Nanobody variants against a Par3/HAL N-terminal domain-containing protein

Target, a Par3/HAL N-terminal domain-containing protein from Pelagomonadales (possibly a single domain of it): MLDVVVRDKCIKVSCGAATQRVKWLGHVGIARYDDKTYQGWKQLGVPTKITKADGVELDPGAVVREVLNDGDTVYVSHSLEPQDAERQD

Starting binder, a 122-residue nanobody (VHH): QVQLVETGGGLVQAGGSLRLSCAASGNTFGIVAMGWYRQAPGKQRELVAAIIPGDVLVYADSVQGRFTISRDNAKNAVYLQMNSLTPEDTAVYFCNAVRLLNLRRHEFEDYWGQGTQVTVSS

Computed backbone of the complex, before any changes:
């Protein structure tokens, strides 16, 4: 199980045998940012960068079990800013 | 507009399987996501499985490993294979499709089917 940090939320993601690609983690974290609909991508778009707690950027094509361990934390950047941030002027 | 038609629901015994189908018709240009949600009596509608932008498959934790979402782009259809069903899976299952209207304004249009009942008996 991994901790996926998106903005102010930490989302716990089950990976099973962890054969998914790192890009998948980014998309899942962004989707689950809206925990009612799993449509968080409407506000945040797509993952643009995924980094480990030590700041190392992960290859989005890498296989999760090869680059991450159970209990690790990753940080996900996103392509869109939330609508509330865009309404200020 | 887009119309969504669900088929494949019904009554099944625990441990059984069902396959849901959702066909989209009408103007499907700009559809960026499709998926399945469910609602049991007295509960909020919840995600079951979706194909979201980036062609990524997402599942609720409660169905991971038992359900598989897939699609047929030629038919504008999405499917949900449901295996190892339990009474807790009993709900109305809704197909959802999302059209992108304006990315910069976060404007999307959701389409929902009428729903199909899935009942899992013990």
């Amino acid at each position: 199980m991994l901790d996926v940090v998106v903005r102010d939320k930490c989302i716990k993601v089950s990976c099973g045998a962890a054969t998914q690609r790192v890009k998948w983690l980014g998309h899942v974290g962004i989707a689950r940012y809206d925990d009612k609909t799993y449509q968080g991508w409407k506000q945040l778009g797509v993952p643009t960068k995924i980094t480990k707690a030590d700041g190392v950027e992960l290859d989005p094509g890498a296989v999760v079990r090869e680059v991450l361990n159970d209990g690790d934390t990753v940080y996900v950047s996103h392509s869109l800013e939330p609508q509330d941030a865009e309404r200020q002027d | 507009q887009v119309q969504l038609v669900e088929t494949g629901g019904g009554l099944v015994q625990a441990g059984g399987s069902l396959r849901l189908s959702c066909a989209a018709s009408g103007n499907t240009f700009g559809i960026v996501a499709m998926g399945w949600y469910r609602q049991a009596p007295g509960k909020q509608r919840e995600l079951v499985a979706a194909i979201i932008p980036g062609d990524v498959l997402v599942y609720a934790d409660s169905v991971q490993g038992r359900f598989t979402i897939s699609r047929d782009n030629a038919k504008n259809a999405v499917y949900l294979q449901m295996n190892s069903l339990t009474p807790e899976d009993t709900a109305v299952y809704f197909c959802n499709a999302v059209r992108l209207l304006n990315l910069r304004r976060h404007e999307f249009e959701d389409y929902w089917g009428q729903g199909t009942q899935v009942t899992v008996s013990s």

The site on the target comprises helical residues K23, W24, H27, V28, A31, Q39, W41, K42 and Q43, and loop residues K36, T37, Y38, G45, L80, E81 and Q83. The starting nanobody meets the target with all three CDR loops and part of its framework. Numbering is sequential along each chain and follows no antibody scheme. All structures and binding outcomes here are predictions, with no experimental affinity measurements behind them.

Each variant is built on, and compared with, the parent sequence, meaning the best design up to that point. Its changes are dropped unless it becomes the new parent. All changes are in the binder.

Variant 1. F108E replaces a CDR3 phenylalanine that lies against target W41 and K42. The change is predicted to have no real effect on binding. E108 keeps contact with K42 but leaves W41. A negative charge near the lysine may offset the lost aromatic contact, although no salt bridge is modelled.

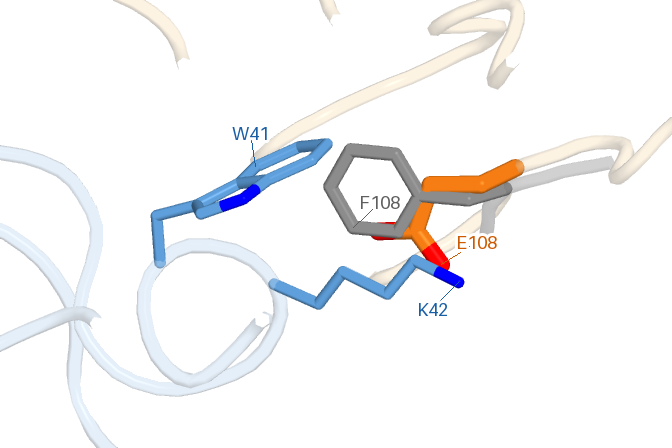
F108E beside target W41 and K42, with the old side chain in gray, the new one in orange and target residues in blue. Only one of the repeated predictions is pictured each time, with dashes for its possible hydrogen bonds; the description keeps to bonds found in a majority of the models.

Variant 2. H106Q alters a CDR3 histidine that hydrogen bonds to the backbone of target K42 and E81 and rests against Q43, L80 and Q83. With it, the binder is expected to hold the target about as tightly. Q106 bonds to the backbone of Q43 and E81 and still touches Q43, though no longer L80 or Q83. Glutamine's amide seems able to stand in for the ring as a hydrogen-bonding group.

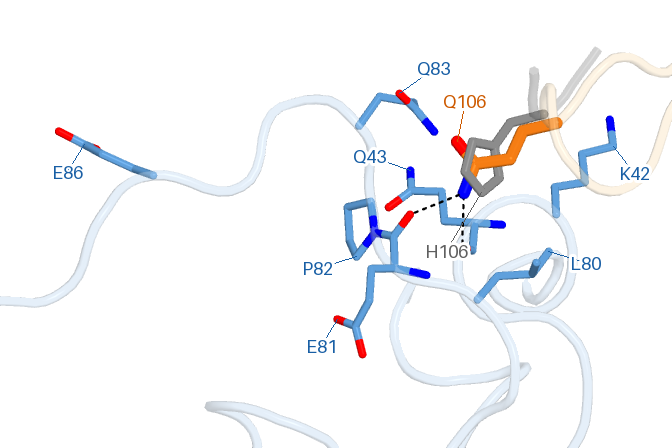
H106Q among target K42, Q43, L80, E81 and Q83.

Variant 3. V32P, V56Y, R104A and F108E are made together. V32 in CDR1 touches target W41, V56 in CDR2 touches H27, R104 in CDR3 has no lasting contact, and F108 meets W41 and K42. Predicted target engagement improves, and this becomes the parent sequence. Y56 spreads across target K23, W24 and H27, while P32 leaves the interface, A104 grazes L80 and E108 touches only K42. Binder I52 gains target A31, and P53 loses its backbone hydrogen bond to H27. Tyrosine's broader cover of the helix is a plausible source of the gain, but only F108E has been tried alone, and it was neutral.

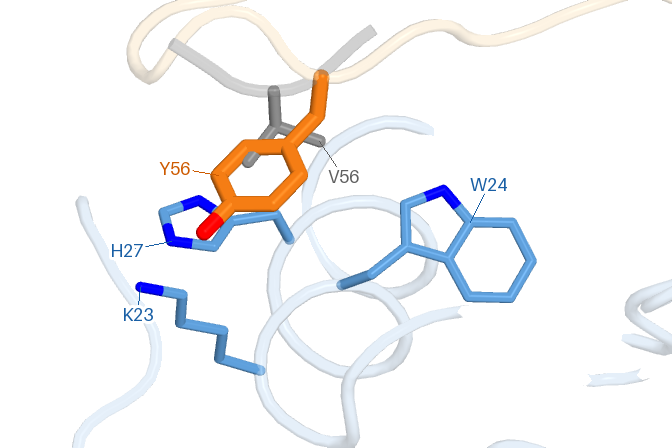
V56Y next to target K23, W24 and H27.

Variant 4. D110S removes the CDR3 aspartate that forms a salt bridge with target K42. The change greatly weakens predicted binding. S110 only brushes the lysine. Serine is shorter and uncharged, so the lost charge pair is the likely cause, and nearby binder E108 does not appear to cover for it.

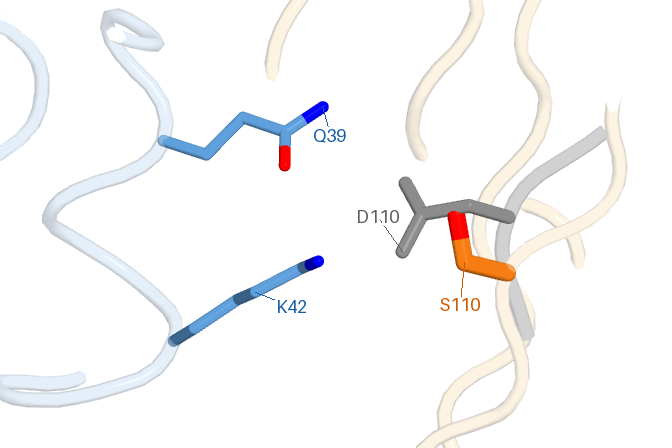
D110S near target Q39 and K42.

Variant 5. Y56V takes away the tyrosine lying over target K23, W24 and H27, and H106R replaces the histidine bonded to the backbone of K42 and E81. The binder is predicted to bind less tightly. V56 retains W24 and H27 but misses K23, and binder I52 loses target A31. R106 bonds to the backbone of Q43 and E81 and touches L80 and Q83. Thinner cover of the helix could explain the drop, as could a positive charge near K42.

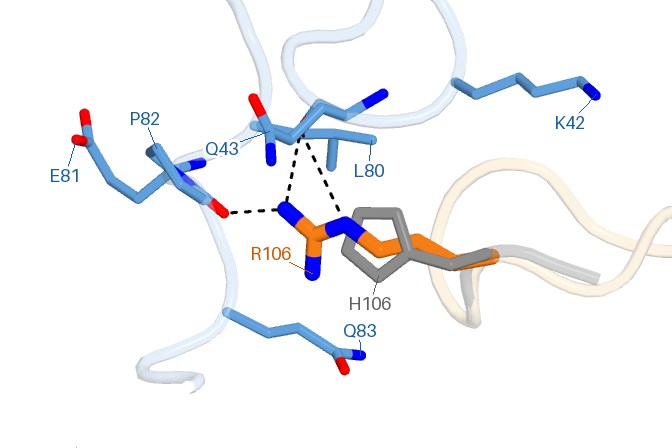
H106R among target K42, Q43, L80, E81 and Q83.

Variant 6. Y56H, L57R and Y59K in CDR2 are combined with L100F in CDR3. Y56 covers target K23, W24 and H27; the others make only glancing contact, L57 with W24 and V28, Y59 with Y38, and L100 with W41. Computed engagement falls sharply. The binder cannot be placed reliably, so new contacts are unknown. Added positive charge facing a lysine-bearing surface may contribute, but no single change can be blamed.

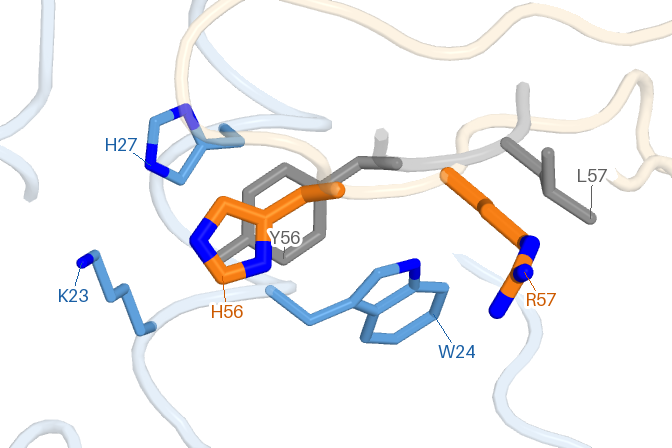
Y56H and L57R beside target K23, W24 and H27.

Variant 7. P53L and Y59R in CDR2 accompany L100D and L103G in CDR3. P53 rests on target W41 and L103 on L80, while Y59 skims Y38 and L100 skims W41. Together they weaken predicted binding severely. The binder settles in a different position, with L53 against target W24 and H27, R59 free, and D100 and G103 making only faint contact. Binder L101 picks up W41, but Y37, I52 and V98 lose their packing against target T37, A31 and K42, respectively. Losing both the rigid proline and nonpolar CDR3 side chains may unseat the loops.

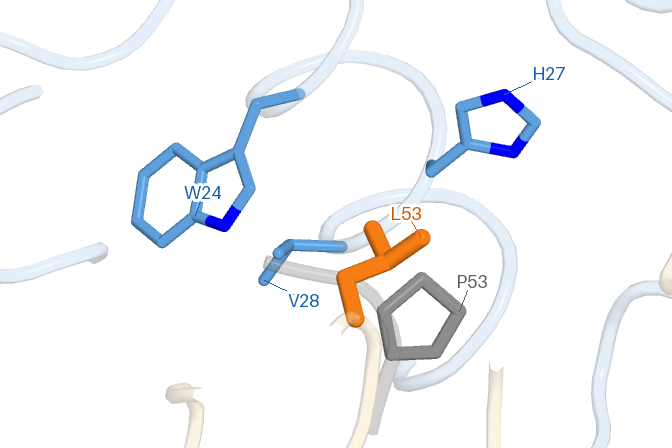
P53L near target W24, H27 and V28, with the old binder laid onto the new pose.

Variant 8. I52S puts a small polar residue in place of the CDR2 isoleucine that sits among target H27, A31 and W41. The binder is expected to bind far less tightly. No trustworthy arrangement of the complex emerges. Serine probably leaves this largely nonpolar hollow unfilled.

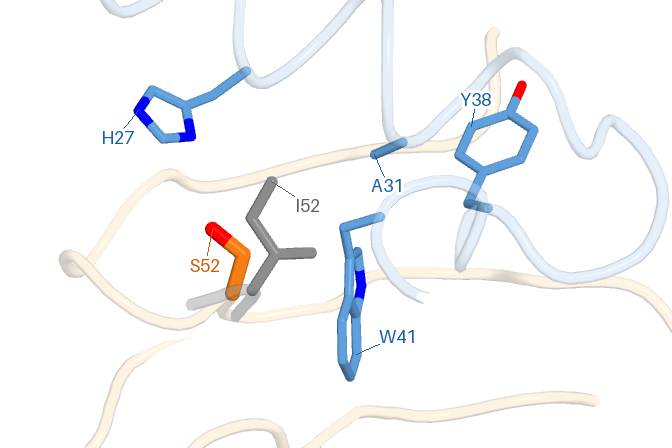
I52S near target H27, A31, Y38 and W41, with the variant laid onto the earlier design's pose.

Variant 9. I52Y puts a large aromatic residue at the same spot among target H27, A31 and W41. Predicted engagement is much reduced. Y52 lies against Y38, Q39 and W41 instead, and the binder moves, so that its framework Y37 loses a hydrogen bond to target Q39 and its Y56 leaves H27. The ring seems too large for the space isoleucine occupies.

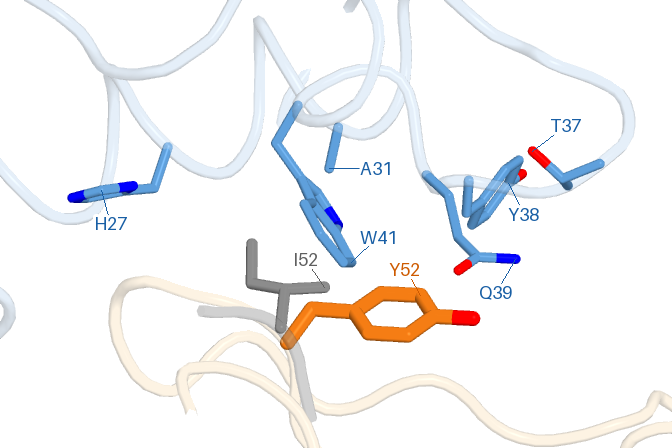
I52Y with target H27, A31, Y38, Q39 and W41.

Variant 10. I52V shortens that isoleucine by one carbon, and Y59G removes the tyrosine that lightly touches target Y38. The pair greatly weakens modelled binding. V52 keeps W41 but no longer reaches H27 or A31, while G59 remains at the edge of Y38. A tight size requirement at 52 would fit all three replacements, though glycine may also loosen the binder's backbone.

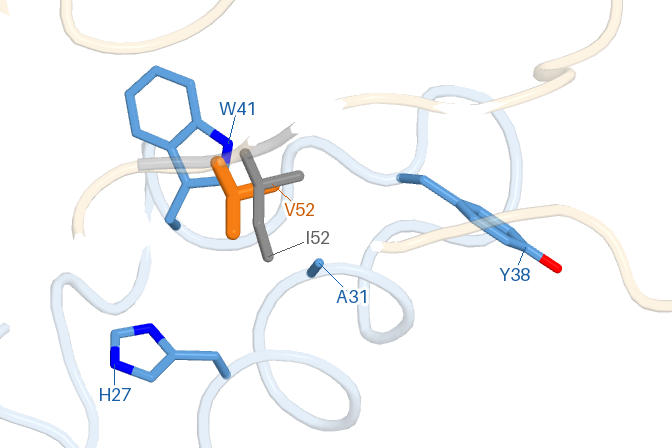
I52V near target H27, A31, Y38 and W41.

Variant 11. L100V changes a CDR3 leucine that only grazes target W41. The binder is predicted to bind more tightly, and this becomes the parent sequence. V100 sits firmly against W41, and binder L103 now reaches it too. The shorter, beta-branched side chain may let the loop close more snugly around the tryptophan.

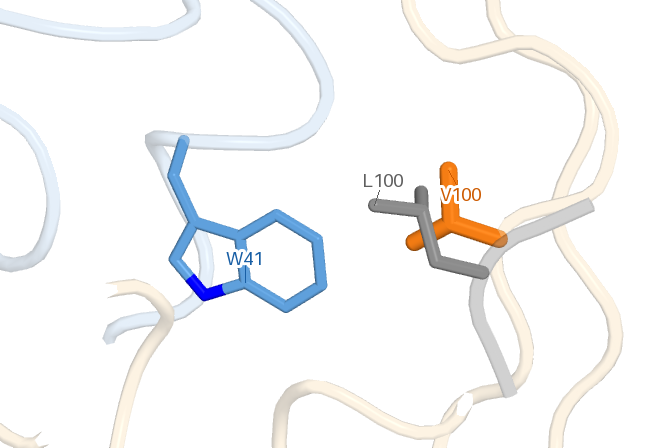
L100V beside target W41.

Variant 12. V98G strips the side chain from a CDR3 residue lying against target W41 and K42. Computed engagement drops steeply. The prediction gives no dependable placement for the binder. Glycine likely leaves a gap beside the tryptophan and makes the base of CDR3 more flexible.

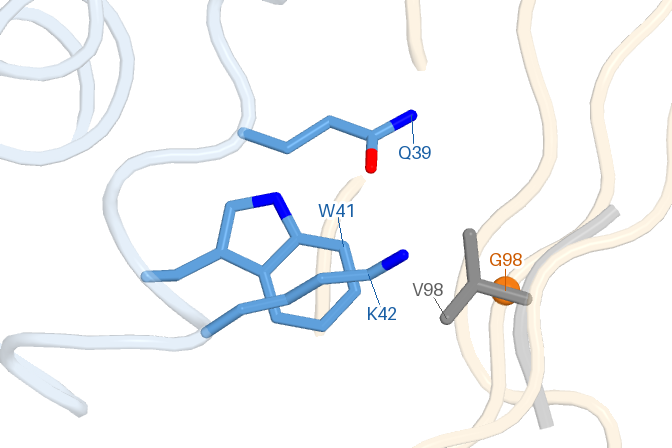
V98G near target Q39, W41 and K42.

Variant 13. Y59Q replaces the CDR2 tyrosine that skims target Y38. It has essentially no effect on predicted binding. Q59 touches Y38 just as lightly, which suggests that this peripheral position does not need an aromatic ring.

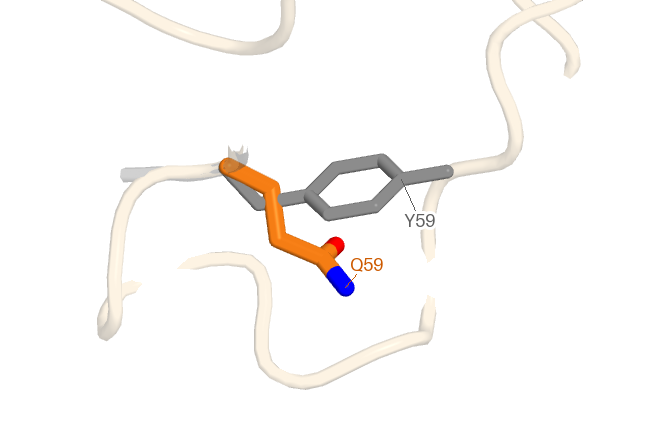
Y59Q, with no target residue close enough to be drawn.

Variant 14. L57P is paired with Y59Q in CDR2, where L57 brushes target W24 and V28 and Y59 brushes Y38. The binder is expected to bind more tightly, and both changes pass into the parent sequence. P57 has no lasting contact, Q59 still skims Y38, and binder I52 and L103 both lose W41, so the contacts do not explain the gain. Since Y59Q alone was neutral, the proline appears responsible, at least alongside Q59. It may stiffen CDR2 in a useful shape.

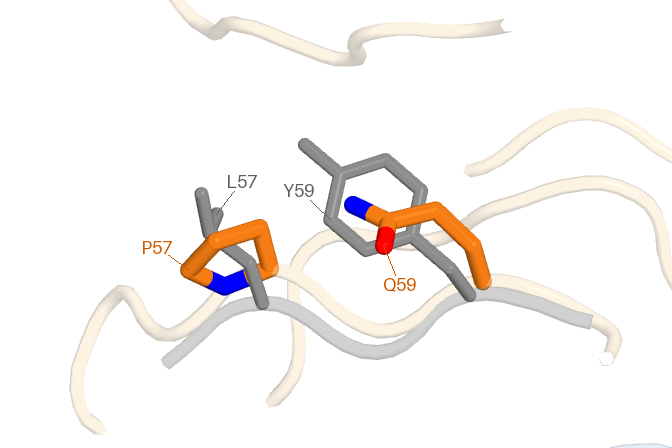
L57P and Y59Q, with no target residue close enough to be drawn.

Variant 15. P53M and V58L in CDR2 come with V98M and E108Q in CDR3. In the current parent, P53 touches target W41 and again has its backbone hydrogen bond to H27, V58 lies against Y38, V98 meets W41 and K42, and E108 touches K42. The set greatly weakens predicted binding. The complex is too uncertain for contacts to be read. Longer side chains may crowd positions that were closely fitted, but their effects cannot be separated.

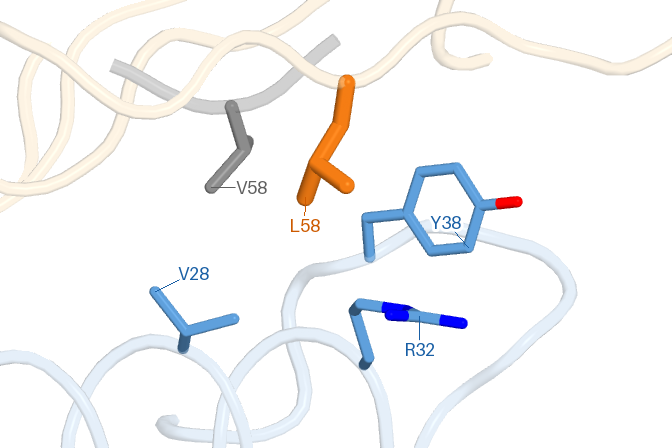
V58L near target V28, R32 and Y38.

Variant 16. D55G and V58A shrink two CDR2 residues: D55 has no regular partner on the target, and V58 lies against Y38. Predicted engagement is comparable to that of the parent sequence. G55 stays clear of the target and A58 still meets Y38. Binder L47 gains target K36 and L103 regains W41, while binder Y37 loses its packing against T37 and its hydrogen bond to Q39. These gains and losses may roughly cancel.

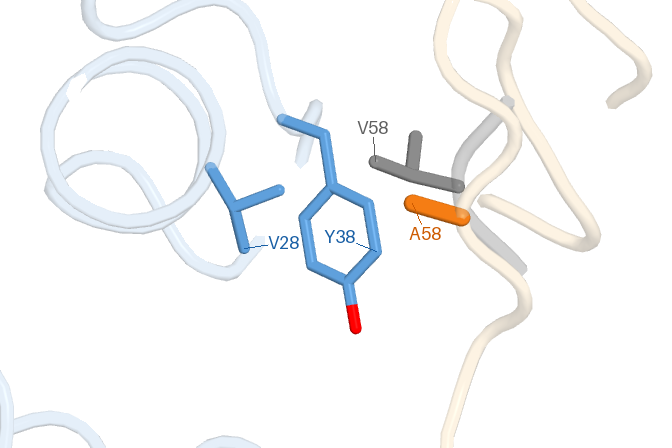
V58A beside target V28 and Y38.

Variant 17. P53M is combined with N96R, E108D and D110N in CDR3. P53 contacts target H27 and W41, N96 hydrogen bonds to Q39, E108 touches K42, and D110 forms the salt bridge with K42. Predicted binding is far weaker. No reliable binding position is found. Neutralizing D110 while adding an arginine nearby probably disfavors the approach to K42, in line with D110S, although the other changes may contribute.

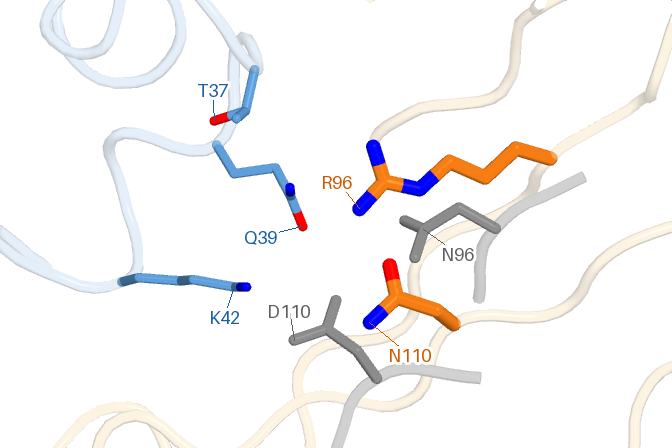
N96R and D110N near target T37, Q39 and K42.

Variant 18. Y56V replaces the tyrosine that now lies over target W24 and H27, and E108W replaces the glutamate beside K42. The binder is expected to bind much less tightly. V56 keeps only H27, while W108 meets W41 and K42 and hydrogen bonds to the K42 backbone. Binder I52 trades target A31 for W41, L47 loses T37, and V100 loses W41. The new tryptophan contacts apparently cannot make up for reduced cover of the helix, or its bulk may itself disturb the fit.

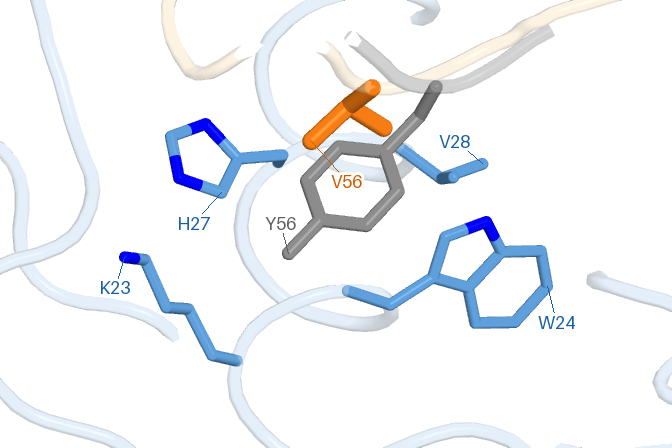
Y56V near target K23, W24, H27 and V28.

Variant 19. Y56V and E108W are joined by A104R and H106G. Y56 covers target W24 and H27, E108 touches K42, A104 grazes L80, and H106 bonds to the backbone of K42 and E81. Modelled engagement is far below that of the parent sequence. The binder shifts, with V56 touching W24 and H27, W108 engaging W41 and K42 as in variant 18, and R104 and G106 making only slight contact. Binder L47, V100 and L103 lose target T37, W41 and L80, respectively. Losing the histidine's hydrogen bonds may hurt, but Y56V and E108W already gave a large drop without it.

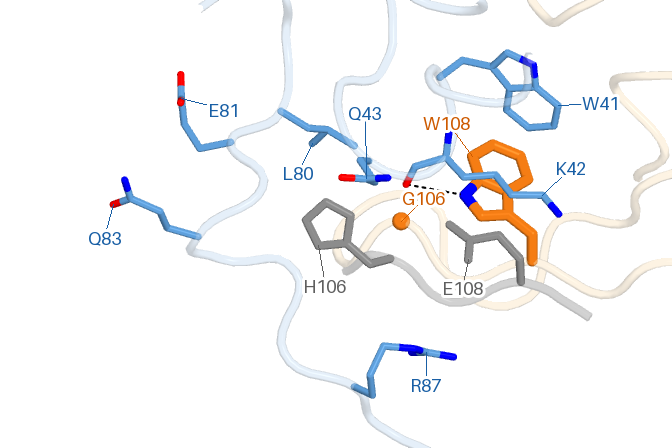
H106G and E108W among target W41, K42, Q43, L80, E81 and Q83.

The best design is variant 14, which differs from the start by V32P, V56Y, L57P, Y59Q, L100V, R104A and F108E. It is predicted to bind far better than the starting nanobody, with a confidently modelled interface.

Final sequence: QVQLVETGGGLVQAGGSLRLSCAASGNTFGIPAMGWYRQAPGKQRELVAAIIPGDYPVQADSVQGRFTISRDNAKNAVYLQMNSLTPEDTAVYFCNAVRVLNLARHEEEDYWGQGTQVTVSS

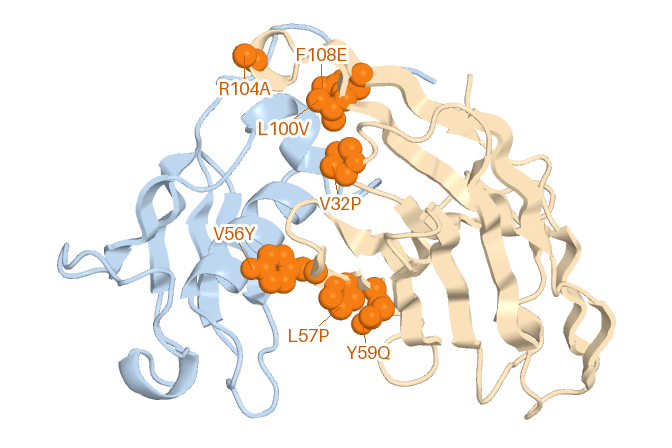
The whole final complex, with the target in pale blue, the binder in pale orange and side chains that differ from the start as orange spheres.

The predictions favor a binder that surrounds target W41 with compact nonpolar side chains, supplied here by A33, P53, V98 and V100, and that pairs target K42 with an aspartate at 110. Position 98 needs a side chain, and valine suits 100 better than leucine. Against the target helix carrying W24, H27 and A31, they favor isoleucine at 52 and probably tyrosine at 56, although 56 is never changed alone. Proline at 57 appears to help without a direct contact.

The favored design also keeps hydrogen bonds from binder Y37 and N96 to target Q39, and from binder Y37 to the T37 backbone. Position 106 bonds to the target backbone with either histidine or glutamine. There is latitude at 59 (tyrosine or glutamine) and 108 (phenylalanine or glutamate), and smaller residues at 55 and 58 are tolerated together.

The predictions argue most clearly against resizing I52, emptying position 98 or removing the charge at 110. Replacing P53, returning 56 to valine, placing tryptophan at 108 and adding arginine or lysine around the interface also accompany weaker predicted binding, but only in combination with other changes.